Engineer: What surface does the binder cover, and on which protein?

Analyst: It covers neighboring loops, one of them acidic, and the adjoining helices on the signal recognition particle 19 kDa protein from Aeropyrum. The structures are models, so every effect on binding is a prediction.

Engineer: The target sequence is: MVFLREKEGPSGGSGRRIILWPAYFDSTLPRRLGRRVPRDMGVPSPKPEDVAEAARRAGFEAVVEESSYPRLWWRVRRRIVVLAPEDVSKTDIIKAVATELRKIAAARRKRS

The starting antibody Fv, numbered sequentially along each chain, is: VH: EVQLVQSGAELKKPGESLKISCKASGYSFTDSTIVWVRQMPGEGLEWMGSIYPKKSAPRYSLSFEGRVTFSVDKSTTTAYLQWSSLKVSDSAIYYCARRDVSDYYKPYFDPWGQGTLVTVSS VL: DIVMTQSPSSLSASVGDRVTITCRASQSVTYLFNWYQQKPGKAPKVLIYAADTLESGIPSRFSGSGSGSHFTLTISSLQPEDFATYYCQEFNYSTPSTFGQGTKVEIK

Backbone model:
Amino acid sequence: MVFLREKEGPSGGSGRRIILWPAYFDSTLPRRLGRRVPRDMGVPSPKPEDVAEAARRAGFEAVVEESSYPRLWWRVRRRIVVLAPEDVSKTDIIKAVATELRKIAAARRKRS
Amino acid sequence: EVQLVQSGAELKKPGESLKISCKASGYSFTDSTIVWVRQMPGEGLEWMGSIYPKKSAPRYSLSFEGRVTFSVDKSTTTAYLQWSSLKVSDSAIYYCARRDVSDYYKPYFDPWGQGTLVTVSS
Amino acid sequence: DIVMTQSPSSLSASVGDRVTITCRASQSVTYLFNWYQQKPGKAPKVLIYAADTLESGIPSRFSGSGSGSHFTLTISSLQPEDFATYYCQEFNYSTPSTFGQGTKVEIK
């Protein structure tokens, strides 16, 4: 799915790309290592695909993006790109994604 | 009291320009988004687009891109909807509405203006 | 783009009847799904937001349900003031919003 502003965004307006890292929501990490929500609002070791799905459930277009690096010892890091209008803050997006991510995690526990 | 008051009905001929207004009061104009909705005679509601006054950032639906222009005047807390050349098919009621940006979970439109009837006939 | 199809497009009902209106989206949509009421000559008024949450001041006979691509508005006991046209709306922060075509509820 391609949703870059120039290709898939709303007509006649501008959107912005908001980057979310899975660590923002990771209840197993301290804040110094990237967590941006309280631990009780996070999930353990969230997958990038689940963060993207949470963003979609929260009312946004979102895709998983891979960091590509030519040096062989560098790790590939995956992040979520969210298309957001000018009237929504990154803080609100993070809160909404955290809420939906917890629902996804809860549904998985019921299936196991 | 949060209000949106629209300019009065318009009777126009094809090819004429038109600019209608939506005056906002009772809230911080830059803390909400103004939405425009068309309702053709006997038809349903159609989202035309929106403008965020704080950044003067318009967004248009594909159907209206290039057909209309949204603008705002922050000093008068007024939003505008504008055509450069009207067609008979532009005959409709045009509503402005507010979307409160402070509540993420309530992106519905409230309040609405009373509507502006635009009649385009030769 | 998303197409929102309401069923039925019109109906006749009596005071006291249970009325159900459905809205189907051409693809899965979010919880940011709303229902509006519009009376003749008036602007629309929001009834339900977030698929199932009743707006403040709206009577409890109105309820909403659904998720994904199928949503329902129910009026448990129709009152004289409920004869109006009802619209569903999907909202997405990243893309244009879409209304359903409307359902006219008439007295019979």

That is our first template, the design each trial is compared with. What does light-chain S94->L do?

Analyst: It is predicted to impair binding severely. In CDR-L3, serine lies against target F60, E61 and L83 and hydrogen-bonds to the backbone of the latter two. The variant has no reliable pose, but leucine lacks a hydroxyl and is bulkier, so it probably suits this close, polar fit poorly.

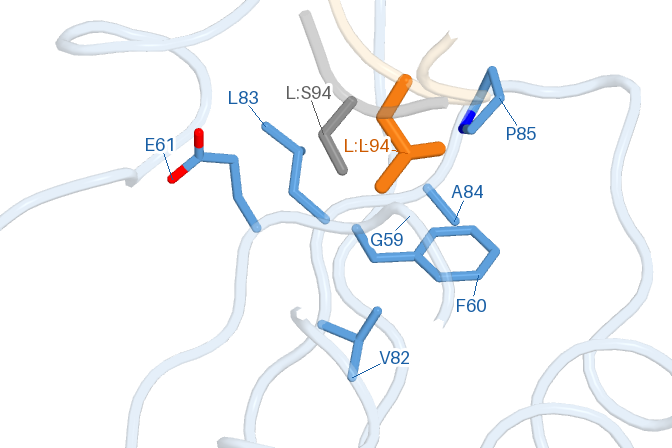
Light-chain S94->L near target F60, E61 and L83, with the old side chain gray, the new one orange and the target blue. Dashes in these pictures mark polar contacts in a single prediction; the discussion ignores those that don't recur across predictions.

Engineer: And next door, light-chain Y93->D?

Analyst: Expect it to hurt badly. Tyrosine rests against target F60, P85 and V88, while its backbone hydrogen-bonds to that of G59. No dependable pose emerges with aspartate, which presumably cannot cover that nonpolar patch and brings negative charge to an already acidic area.

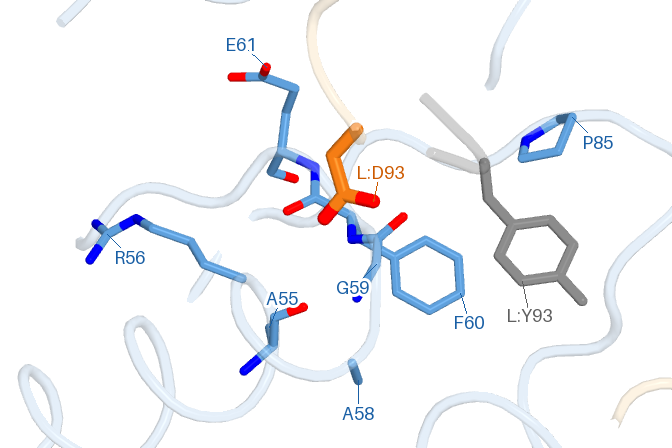
Light-chain Y93->D beside target G59, F60 and P85.

Engineer: What about heavy-chain R99->P?

Analyst: That is predicted to be highly damaging. This CDR-H3 arginine forms a salt bridge with target D87. Proline cannot make one and may also distort the loop, though the model is too uncertain to show its contacts.

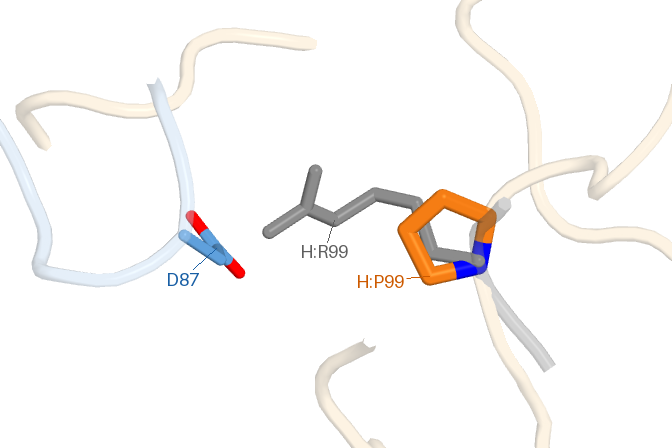
Heavy-chain R99->P with target D87.

Engineer: How does heavy-chain S32->A/Y104->P/Y105->L fare, together with light-chain Y31->N?

Analyst: The combination is predicted to improve binding, and becomes the template. In CDR-H3, Y104 hydrogen-bonds to the backbone of target A58 and contacts A58, F60 and A96, whereas proline sits against target D92. Heavy-chain Y105 only grazes target A96 and T99, but leucine settles against both and A58, plausibly a better fit for these small helical residues.

Heavy-chain position 32 has no steady contact either way, and light-chain position 31 still skims target R57 but no longer E100. Light-chain L32 and Y93 gain contact around target G59, while heavy-chain V101 loosens from target D87. No single swap can take the credit.

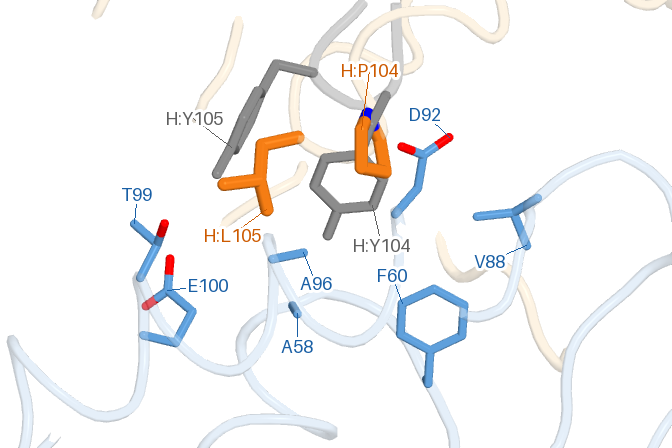
Heavy-chain Y104->P/Y105->L among target A58, D92, A96 and T99.

Engineer: What happens with heavy-chain S102->K?

Analyst: It is predicted to be tolerated, without a clear gain, so the template stays. This CDR-H3 serine has no steady target contact, and lysine merely brushes target D92, apparently too loosely for the opposite charges to matter.

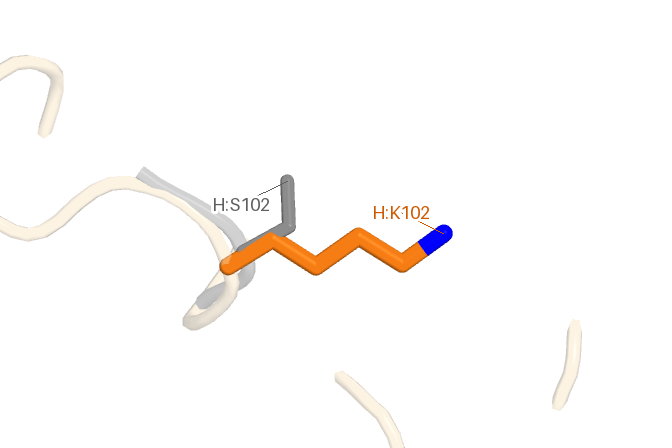
Heavy-chain S102->K, with no target residue near enough to draw.

Engineer: And heavy-chain Y52->R?

Analyst: Predicted binding diminishes sharply. The CDR-H2 tyrosine lies against target E86 and D87. Arginine looks complementary in charge, yet gives no trustworthy pose, suggesting that the ring's flat shape matters more here.

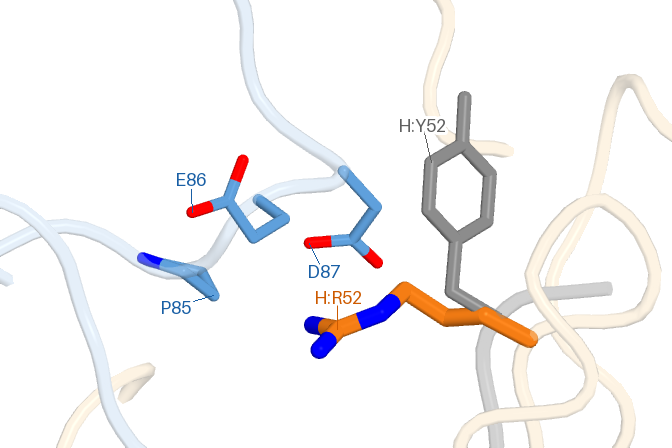
Heavy-chain Y52->R beside target P85, E86 and D87.

Engineer: What of heavy-chain V101->I with light-chain N92->Q/Y93->F/S94->Y?

Analyst: Together they are expected to hurt greatly. In the template, heavy-chain V101 grazes target D87 and D92, and light-chain N92 skims target G59 through E61. Light-chain Y93 and S94 grip the target backbone around G59, E61 and L83. The variant cannot be placed reliably. Replacing serine with a large ring is a plausible cause, given the leucine result, but this trial does not isolate it.

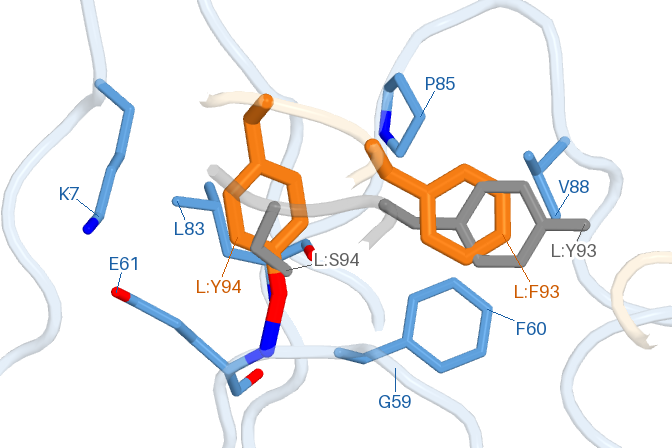
Light-chain Y93->F/S94->Y near target F60, E61, L83 and P85.

Engineer: How about heavy-chain R99->T?

Analyst: A large impairment of binding is predicted, again without a credible pose. Threonine can hydrogen-bond, but it is short and neutral, so it probably cannot replace the salt bridge to target D87.

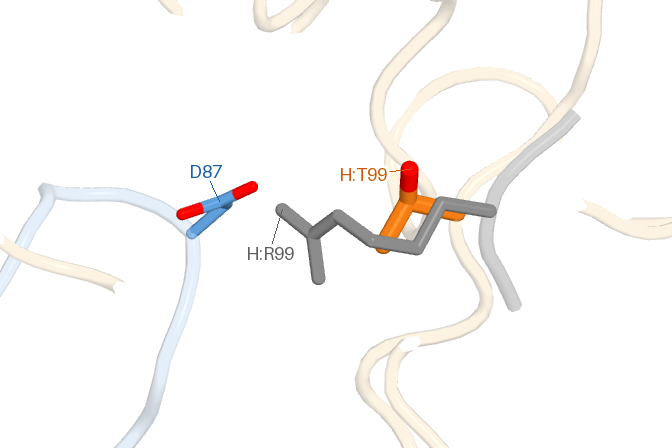
Heavy-chain R99->T with target D87.

Engineer: And heavy-chain Y52->N/R59->N with light-chain N92->S/T95->R?

Analyst: This set is predicted to diminish binding. The pose shifts, and heavy-chain N52 loses the tyrosine's contact with target E86 and D87. Heavy-chain position 59 moves from target P85 to P10 and G12. Light-chain S92 leaves the vicinity of target G59 for a backbone hydrogen bond with S11, and light-chain R95 trades contact with target E61 for a faint touch on P10 and S11.

Heavy-chain T33, A57 and Y60 also lose their links to target D87, E86 and S11, respectively. Slipping off the acidic loop may be the cost, though no one swap can be blamed.

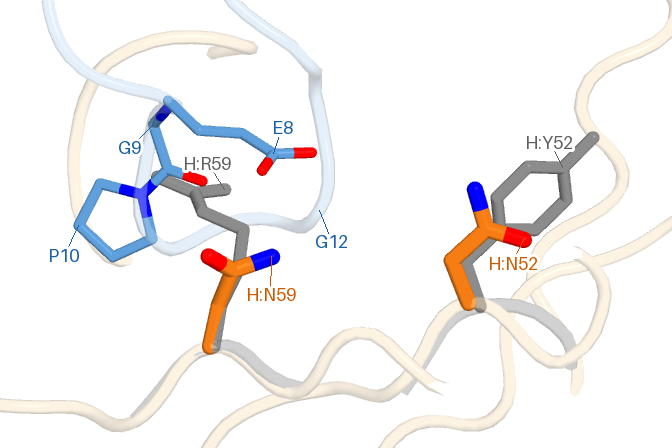
Heavy-chain Y52->N/R59->N near target E8, G9, P10 and G12, with the old binder laid onto the new pose.

Engineer: What does light-chain T95->R do alone?

Analyst: It is predicted to boost binding, and joins the template. The contacts do not readily explain why: threonine touches target E61, while arginine has no steady partner. Light-chain Y93 gains target V88, but light-chain T30 and L32 lose contacts around target A58 and G59. Attraction to the acidic surface is one possibility.

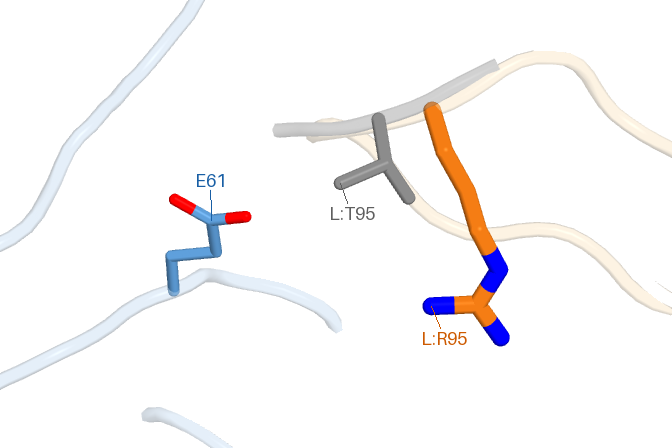
Light-chain T95->R with target E61.

Engineer: And heavy-chain R99->Y?

Analyst: That swap is predicted to be very damaging. Tyrosine reaches target D87, but a hydrogen bond replaces the salt bridge. Heavy-chain K55 also loses packing against target E86, although heavy-chain P104 gains target A96 and light-chain L32 regains target G59. With proline and threonine, this suggests the position needs positive charge as well as reach.

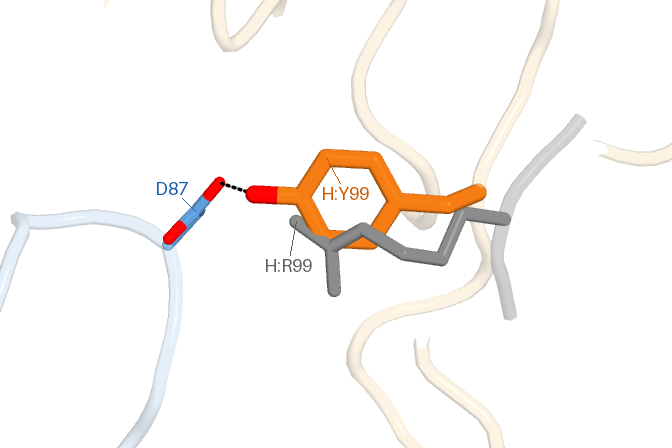
Heavy-chain R99->Y with target D87.

Engineer: How does light-chain N92->S fare by itself?

Analyst: Predicted binding is about unchanged, and the template keeps asparagine. Both small polar residues only skim target G59, so little seems to be at stake. Heavy-chain P104 picks up target A96 without evident benefit.

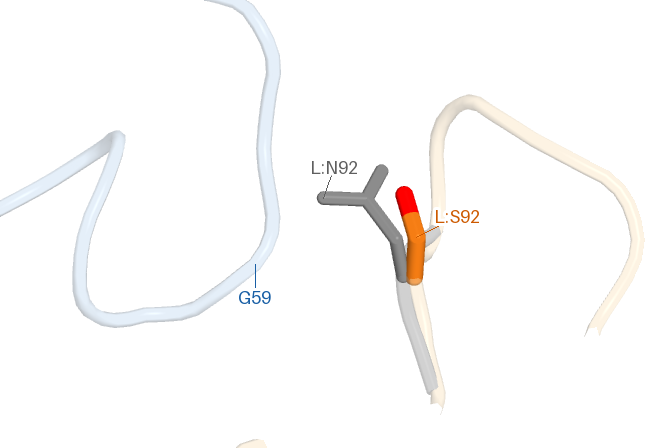
Light-chain N92->S beside target G59.

Engineer: What about heavy-chain T33->K?

Analyst: It is expected to hurt. In CDR-H1, threonine's hydrogen bond to target D87 becomes a salt bridge, but the pose shifts. Light-chain T30 and N31 gain contacts with target G59 and R57, while heavy-chain Y52, K55 and A57 all lose packing against target E86. The longer side chain seems to win its charge pair at the expense of CDR-H2.

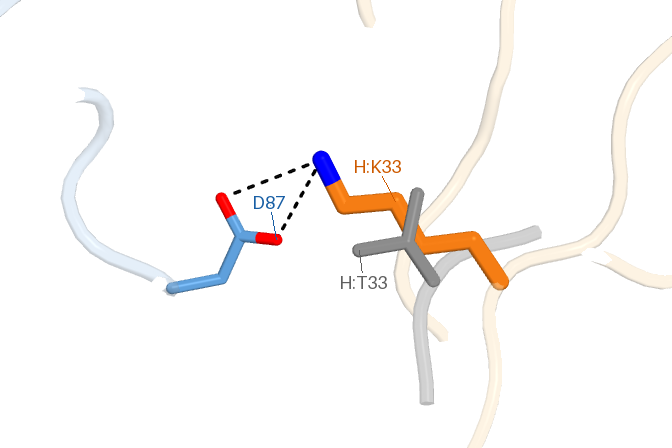
Heavy-chain T33->K with target D87.

Engineer: And heavy-chain K55->N?

Analyst: It is predicted to be tolerated, with no real change, so lysine stays. Lysine lies against target E86 and forms a salt bridge, whereas asparagine hardly reaches it. The pose shifts and heavy-chain P104 gains target A96. Either that compensates, or this salt bridge contributes little.

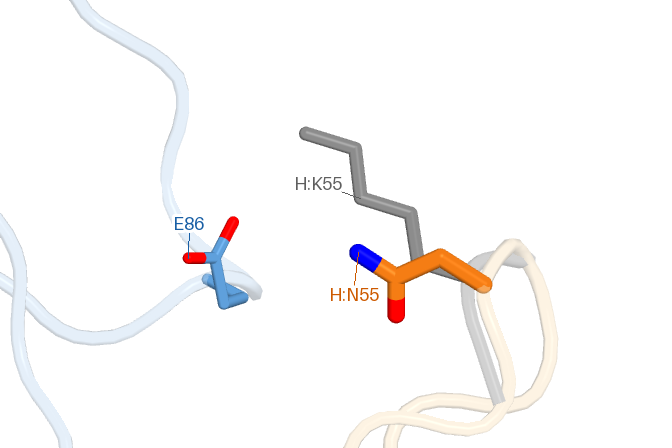
Heavy-chain K55->N near target E86, with the old binder laid onto the new pose.

Engineer: What does light-chain T30->S do?

Analyst: It is predicted to be advantageous, and is carried forward. Both residues contact target R57 from CDR-L1. With serine, light-chain L32 regains target A58 and G59 and heavy-chain P104 gains target A96, while light-chain Y93 loses packing against target G59. Dropping a methyl group may let the loop settle closer.

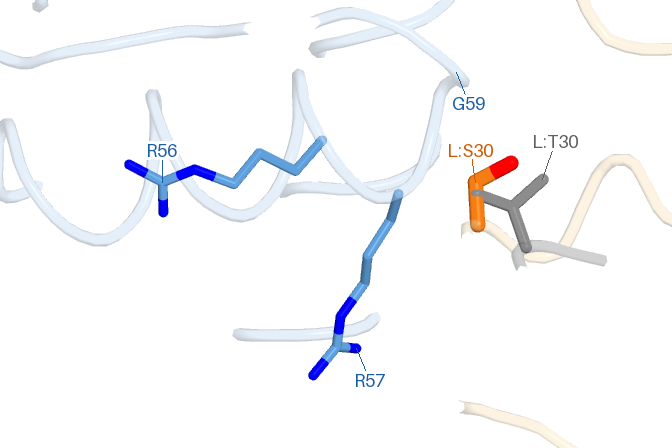
Light-chain T30->S beside target R56, R57 and G59.

Engineer: Which design comes out best overall?

Analyst: The one with heavy-chain S32->A/Y104->P/Y105->L and light-chain T30->S/Y31->N/T95->R. It is predicted to bind far better than the start, with a confidently modeled interface in which light-chain R95 now forms a salt bridge with target E61.

Its sequence is: VH: EVQLVQSGAELKKPGESLKISCKASGYSFTDATIVWVRQMPGEGLEWMGSIYPKKSAPRYSLSFEGRVTFSVDKSTTTAYLQWSSLKVSDSAIYYCARRDVSDPLKPYFDPWGQGTLVTVSS VL: DIVMTQSPSSLSASVGDRVTITCRASQSVSNLFNWYQQKPGKAPKVLIYAADTLESGIPSRFSGSGSGSHFTLTISSLQPEDFATYYCQEFNYSRPSTFGQGTKVEIK

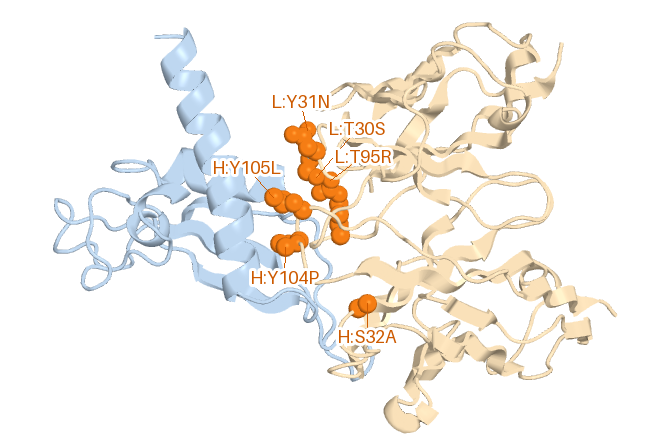
The final complex, with the target pale blue, the binder pale orange and side chains that differ from the start as orange spheres.

Engineer: So what does this target want from a binder?

Analyst: At target E86 and D87, the predictions favor a long, positive arginine at heavy-chain 99, a short hydrogen-bonding threonine at heavy-chain 33 and an aromatic tyrosine at heavy-chain 52. The charge at heavy-chain 55 appears optional.

Around target G59 to E61 and L83 to V88, they favor tyrosine at light-chain 93 for the nonpolar patch, a small serine at light-chain 94 for the target backbone, and arginine at light-chain 95. Along the helices, they favor serine at light-chain 30 and, as part of a group of swaps, compact nonpolar proline and leucine at heavy-chain 104 and 105.

They argue against bulk at light-chain 94, an acid at light-chain 93 and neutral residues at heavy-chain 99. They also disfavor positive charge at heavy-chain 33 or 52, where fit seems to count for more than matching the target's acidity.